# A minibinder against an NAD(P)-binding domain-containing protein

The target is an NAD(P)-binding domain-containing protein.

Target sequence: MTQLSKTFLVLGGTGGTGKHFITLALQDGQYVRALVRTPSKLPTEPSGNLEVVQGSITDDEVDTDRLVKGVDYVIAMLGDREAQETTKICTAFVKKLVPSMRKHGVKRFLYQAGALGRPYRGSLGVSLWAFRNIVARSYDGQHKDNEAVHDYLLTEANDIEWMIHRAGIGGDGPSKGRLERSKTTPNIGTFEDCAKYNYRTIMDESAVHTCDYSCYGK

Starting binder sequence: DDDDEEAEIFIEFFEYFLEQGVSDDGRLDLLRATVDAMEAFARSNPDRADEVRALARDAVRRFREKHL

Modelled complex:
């Protein structure tokens, strides 16, 4: 039995879910390359398995070839409510990233989106539709950017083994259990539970080309 | 069945999203304000108005059941 370590490119690693994901991957003996604006927000890791690249997905000079070279898995856990009010920053970055992934033979990509984006050519159920437009209206740019990412991946990048987690991100807190992939049922997941779900799911071939919720099982 | 599921989804997201930094005593007041906003929203979206009004009734009923 040979267990070769894998290299993960992590985008959004200083966010709540992102920090938990990096910790999980490093504890599991994996290598992590993380693009971060503020390296001091990441934990100090004496193993040498964490490579920190300082920068932002919004930098015109960001070198996506450098980011994906030698990478097995790419995960994006992104969002900037204020910037996304005016600019689809995540979609713009993914459109730069995918050609570099193709060039370097990197296929597997998990994008964590929010639960409040509509499905491709569909509509939300009434609860999430009302919630998005009444309660979460200030995040509308983020929902639209996430929709555009999915639309792009589905219509122009099916050669990439992408998967989209429509996460109900609820914040810090103790684990509420194990999240499972669901076509129909969203739940609010903790940062830790979403990170564990993302880590299992990115290695699960059956999730390729899905755009599903996560929910707690019974 | 499906109506109950939609109300449960709405309440879960509502309670969590609006609870950040808000005292627990204010939740009923926020739900009432949200229901008022849902009526205005229904009037602005006549194609789904019946759904929104049913959701509002179901959400209020279930919130009271949960917290009484």
């Amino acid at each position: 039995m040979t267990q070769l370590s894998k290299t993960f490119l992590v985008l959004g690693g200083t966010g709540g879910t992102g920090k938990h994901f990096i910790t999980l991957a490093l504890q599991d003996g994996q290598y992590v390359r993380a693009l971060v604006r503020t390296p001091s927000k990441l934990p100090t890791e004496p193993s040498g398995n964490l490579e920190v690249v300082q920068g932002s997905i919004t930098d015109d000079e960001v070198d996506t070839d450098r980011l994906v070279k030698g990478v097995d898995y790419v995960i994006a856990m992104l969002g900037d409510r204020e910037a996304q009010e005016t600019t689809k920053i995540c979609t713009a970055f993914v459109k730069k990233l995918v050609p570099s992934m193709r060039k370097h033979g990197v296929k597997r990509f998990l994008y964590q989106a929010g639960a409040l984006g509509r499905p491709y050519r569909g509509s939300l159920g009434v609860s999430l539709w009302a919630f998005r437009n009444i309660v979460a209206r200030s995040y509308d740019g983020q929902h639209k950017d996430n929709e555009a990412v999915h639309d792009y991946l589905l219509t122009e990048a099916n050669d990439i083994e992408w998967m989209i987690h429509r996460a109900g991100i609820g914040g810090d807190g103790p684990s509420k259990g194990r999240l499972e992939r669901s076509k129909t049922t969203p739940n609010i997941g903790t940062f830790e539970d979403c990170a564990k779900y993302n880590y299992r799911t990115i290695m699960d071939e059956s999730a390729v080309h899905t755009c599903d919720y996560s929910c707690y099982g019974k | 069945d499906d109506d109950d599921e939609e109300a449960e989804i709405f309440i879960e997201f509502f309670e969590y999203f609006l609870e950040q930094g808000v005292s627990d005593d204010g939740r009923l007041d926020l739900l009432r304000a949200t229901v008022d906003a849902m009526e205005a929203f229904a009037r602005s979206n006549p194609d789904r108005a019946d759904e929104v009004r049913a959701l509002a009734r179901d959400a209020v009923r279930r919130f009271r059941e949960k917290h009484l």

All structures here are computed, and every change in binding is a prediction rather than a measurement.

## The binder's first helix and its surroundings

The first mutant combines I9F and R48M, and is a far poorer predicted binder than the starting design. In that parent, binder I9 lies against target S127, L128 and P186, while binder R48, in a loop, touches target W129 and hydrogen-bonds to the backbone of L124. Phenylalanine may crowd the first site, and methionine cannot make arginine's hydrogen bond. The mutant has no reliable placement on the target, and both edits are dropped.

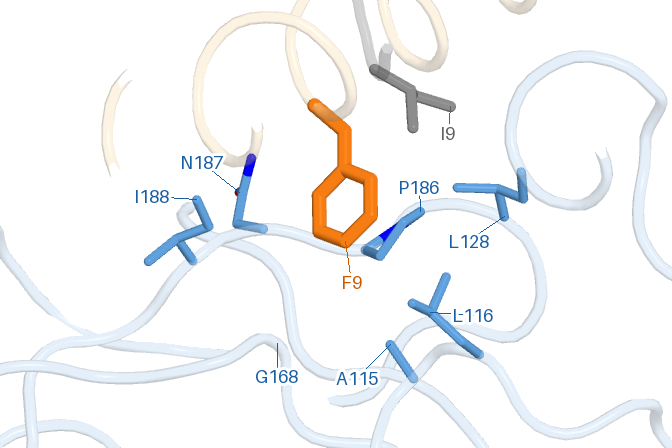
Binder edit I9F near target L128, P186 and I188, with the old side chain gray, the new one orange and target residues blue. These views use one predicted model apiece and draw its polar contacts as dashes; the description keeps to bonds found in a majority of the models.

With Y16A, F17Y and Q20R, all in the first helix, the modelled interaction gets stronger. Alanine at 16 keeps contact with target I188 but gives up tyrosine's packing and backbone hydrogen bond at G170. Binder Y17 retains the old contact with target F131, extends to V135 and A136, and hydrogen-bonds to the V135 backbone. Position 20 has no consistent partner before or after. The wider reach of Y17 is a plausible cause, though it is not isolated, and all three edits pass into the new parent.

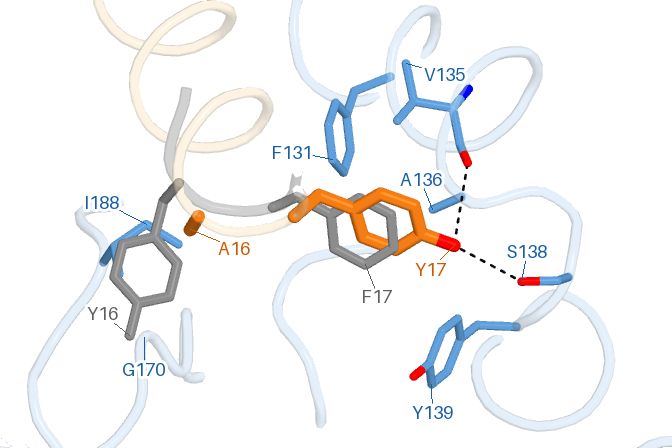
Binder edits F17Y and Y16A near target F131, V135, A136, G170 and I188.

The predicted effect of F10M, G21A and D36N is positive. Binder F10 rests on target S127, A130 and F131, and the more flexible methionine keeps S127 and F131. Positions 21 and 36 make no lasting target contact in either form. The whole binder shifts: its F14 reaches target F131 and its R27 meets target R81, despite their like charges, while its E6 and I9 lose some contact around target V126 and S127. The gain may come from this reseating, and the mutant becomes the parent.

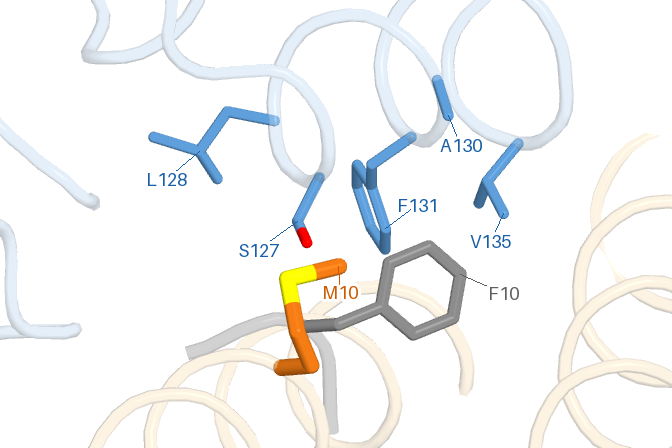
Binder edit F10M beside target S127, L128, A130 and F131.

## The surface between target L128 and I188

Pairing I9V with F13K makes the modelled interaction much weaker, and no dependable complex emerges. Binder I9 now touches only target P186, but F13 sits among target A115, L116, L128, F131, P186 and I188. Valine merely shortens a hydrophobic side chain, whereas lysine brings a charge into nonpolar surroundings, which makes F13K the likelier cause. The parent is retained.

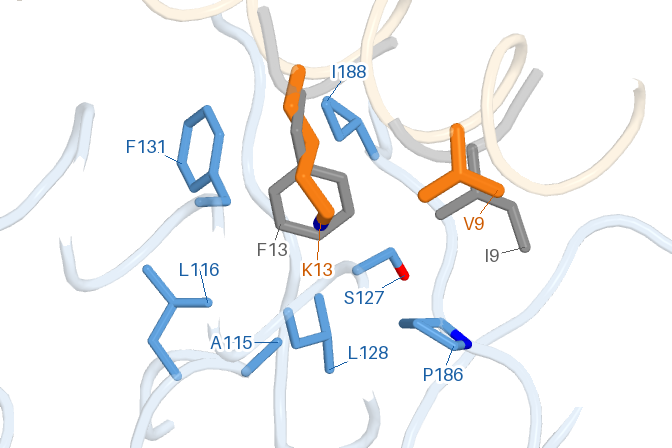
Binder edits F13K and I9V among target A115, L116, L128, F131, P186 and I188.

A mutant carrying F13L, A16G and T34I is a much poorer predicted binder and is set aside. Leucine keeps position 13 hydrophobic but lacks the broad ring. Glycine removes the methyl group that meets target I188 and can loosen a helix. In the second helix, isoleucine enlarges binder T34, which lies against target V135. Any of these could explain why the model no longer settles on a binding arrangement.

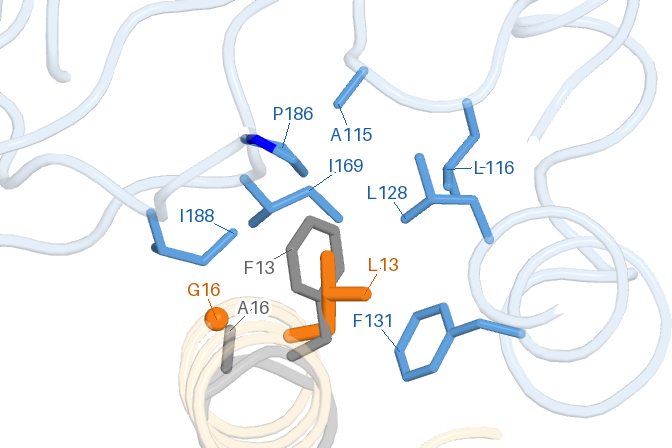
Binder edits F13L and A16G near target L128, F131, P186 and I188.

For I9L, E12F and L30F, the predicted effect is strongly negative. The parent's E12 hydrogen-bonds to target N187 and the backbone of I188, which a phenylalanine side chain cannot do. The other edits reshape the contact with target P186 and enlarge binder L30 where it meets target V135 and Y139. Losing the polar anchor is a reasonable explanation, but the mutant's position is too uncertain to confirm it. None of the edits is kept.

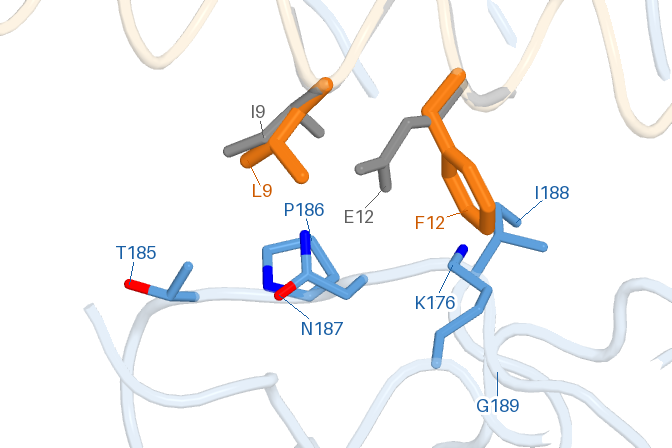
Binder edits E12F and I9L, overlaid on the parent's pose, near target P186, N187 and I188.

## Around target F131, V135 and Y139

The modelled interaction weakens sharply with F14E and A16K. In the parent, binder F14 leans on target F131 and A16 on target I188. Both edits put a charge against a hydrophobic side chain, where the cost of shedding water is probably not repaid. No credible docking remains, and the parent stands.

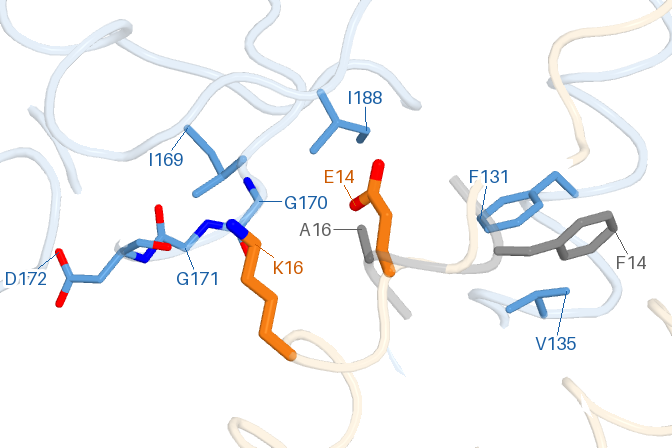
Binder edits F14E and A16K, superimposed on the parent's pose, near target F131, V135, I169 and I188.

Y17D with D29Q also gives a far poorer predicted binder, without a well-defined complex. Binder Y17 spans target F131, V135, A136 and Y139, whereas D29 only grazes target S138. A short, charged aspartate cannot cover the surface that the ring does, so Y17D is the stronger suspect. Both edits are discarded.

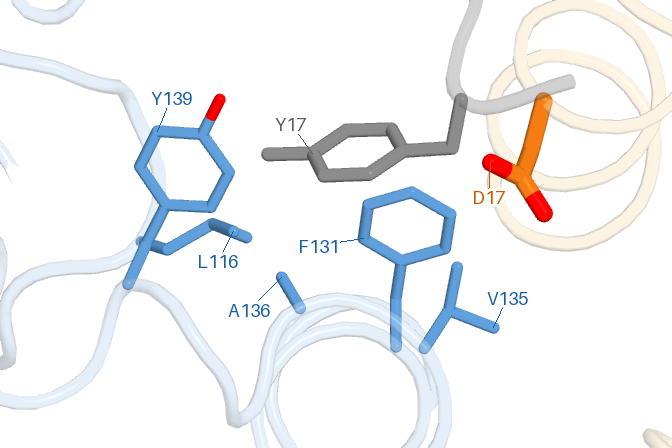
Binder edit Y17D facing target F131, V135, A136 and Y139.

Introducing F14H and A37G strengthens the modelled interaction. Histidine keeps a flat ring against target F131, and position 37, in the second helix, still only brushes target I134 and V135. Elsewhere, binder M10 gains contact with target L128, and binder A33 with target V135. The smaller side chains may let the helices settle closer, although contacts at the edited positions do not themselves explain the gain. This mutant is the new parent.

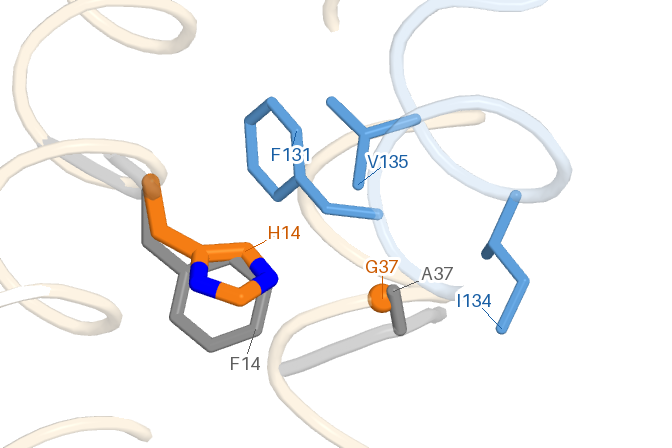
Binder edits F14H and A37G beside target F131, I134 and V135.

The combination of M10E and R27L has a large negative predicted effect. Glutamate places a charge where binder M10 fits against target S127, L128 and F131. Binder R27, in a loop, lies along target R81 and hydrogen-bonds to S138 and Y139; leucine would relieve the like-charge pairing but forfeit those bonds. Either loss could account for the lack of a trustworthy pose, and the parent is unchanged.

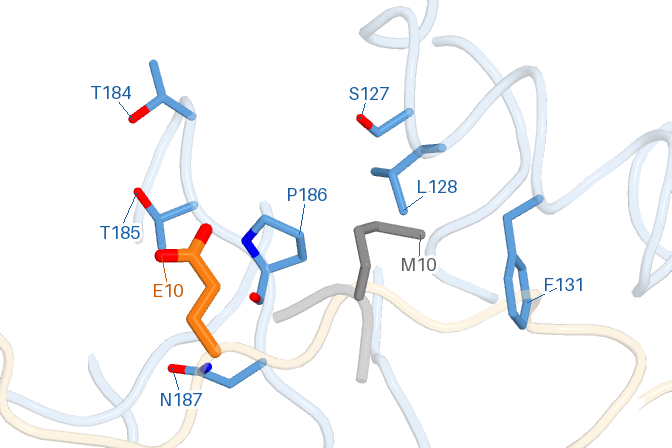
Binder edit M10E, laid onto the parent's pose, near target S127, L128 and F131.

## Along the binder's first helix, from edge to center

Together, E5L, E6Q and I9V leave predicted binding about the same. Position 5 skims target T185 either way, Q6 loses glutamate's hydrogen bond to target S127, and V9 still meets target P186. Farther along, binder E12 adds packing against target N187, and binder Y17 and R20 against target I169. This end of the helix appears tolerant, and valine's acceptability here supports F13K as the problem in the earlier pair. The edits are not carried forward.

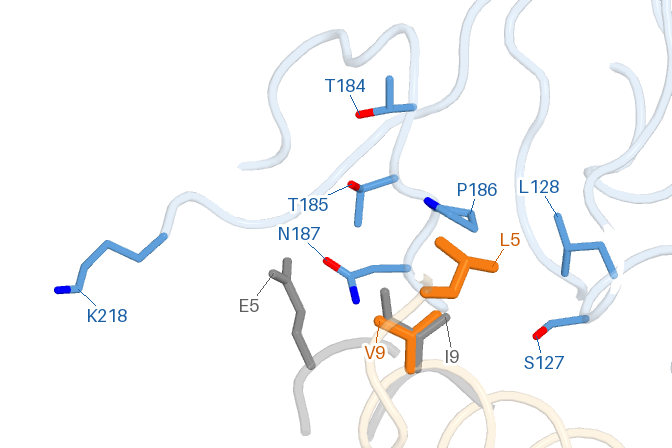
Binder edits I9V and E5L near target T185, P186 and K218.

Y17L and T34L produce a much poorer predicted binder, which the model cannot place with confidence. Leucine at 17 lacks the ring that spreads from target F131 to Y139, and leucine at 34 adds bulk against target V135. Hydrophobicity alone is evidently not enough, and shape probably matters at one or both positions. The parent stays.

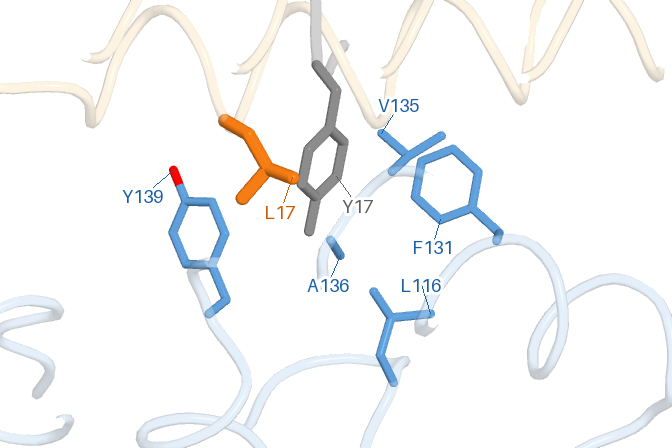
Binder edit Y17L, overlaid on the parent's pose, beside target F131, V135, A136 and Y139.

With M10E, F13Y and D29F, the predicted effect is heavily negative, and the binding arrangement is again unresolved. Glutamate once more faces target L128 and F131, tyrosine adds a hydroxyl within the nonpolar site of binder F13, and phenylalanine replaces a glancing contact with target S138. Because M10E appears in another large predicted loss, this mutant says little about F13Y alone. It is not kept.

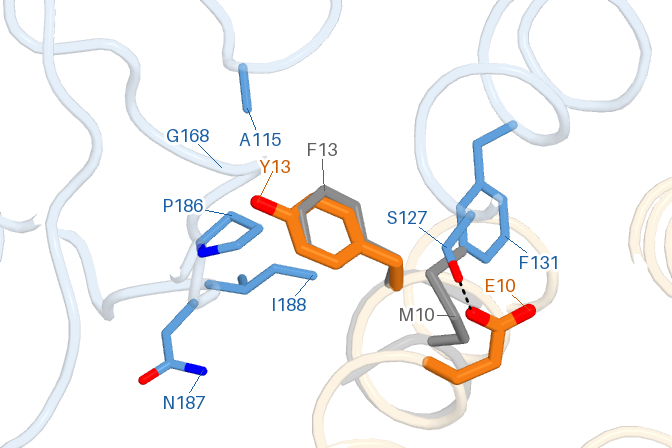
Binder edits F13Y and M10E among target A115, S127, F131, P186 and I188.

The modelled interaction gets weaker with I9L and A16L, so the parent is retained. Binder L9 still touches target P186, and L16 reaches beyond target I188 to I169 and G170. However, binder E12 loses its packing and backbone hydrogen bond at target I188, and binder M10 loses target L128. The larger residue at 16 may gain local contact by displacing its neighbors, though I9L could contribute. Since a pose survives here, I9L alone is unlikely to explain the earlier result with E12F and L30F.

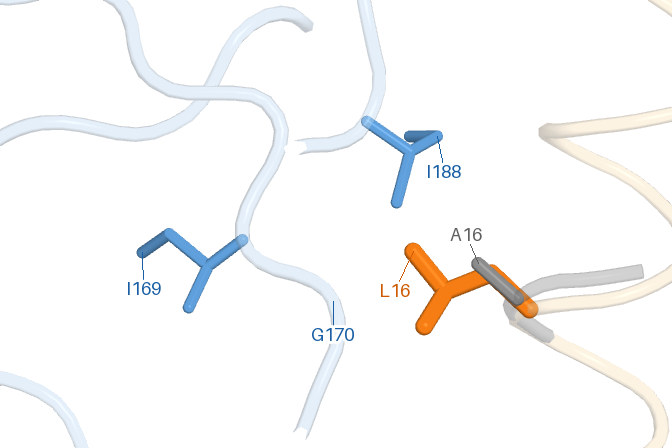
Binder edit A16L against target I169, G170 and I188.

M10I with R20F yields a poorer predicted binder and is not adopted. The branched isoleucine keeps target S127 and L128 but misses F131. In the parent, binder R20 hydrogen-bonds to the backbone of target I169, whereas phenylalanine only rests against that residue. Binder Y17 trades target Y139 for I169, and binder R27 loses target R81 and its bond to S138. Added packing, including binder E12 against target N187, apparently does not make up for these losses.

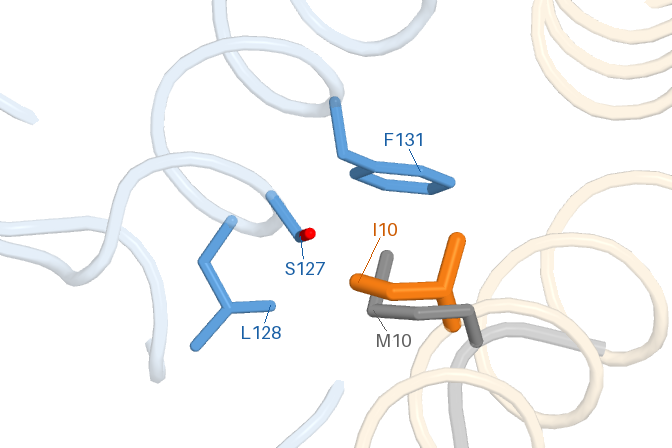
Binder edit M10I beside target S127, L128 and F131.

## The interface as a whole

The best design is the parent established by F14H and A37G, which also carries F10M, Y16A, F17Y, Q20R, G21A and D36N. It is a far better predicted binder than the starting design, with a confidently modelled interface.

Final binder sequence: DDDDEEAEIMIEFHEAYLERAVSDDGRLDLLRATVNGMEAFARSNPDRADEVRALARDAVRRFREKHL

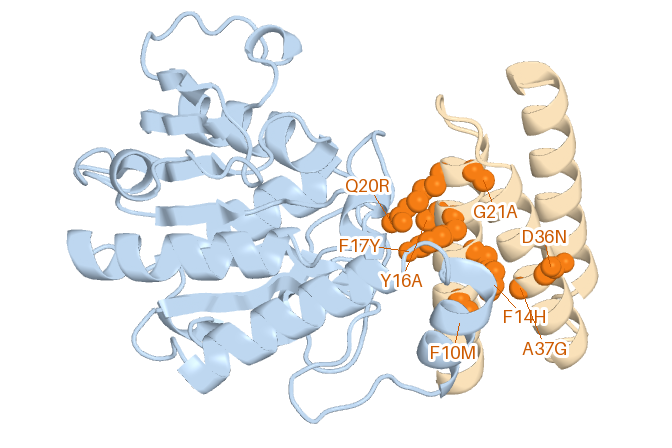
The final complex, with the target pale blue, the binder pale orange and side chains that differ from the start shown as orange spheres.

The predictions favor a helix that presents a mostly hydrophobic face to target L128, F131, V135, P186 and I188. On the binder, that means phenylalanine at 13, tyrosine at 17, flexible methionine at 10 and a ring such as histidine at 14, with alanine at 16 and isoleucine or valine at 9. The second helix adds L30 against target Y139, and the compact A33 and T34 against V135.

Around this core, the predictions favor hydrogen-bonding side chains: binder E12 for target N187 and the I188 backbone, R20 for the I169 backbone, and R27 for S138 and Y139. Binder positions 5 and 6 appear more forgiving. The predictions argue against charges at 10, 13, 14, 16 and 17, leucine in place of the rings at 13 and 17, extra bulk at 34, and hydrophobic replacements for the polar anchors. Since every mutant combines edits, each of these preferences remains an inference.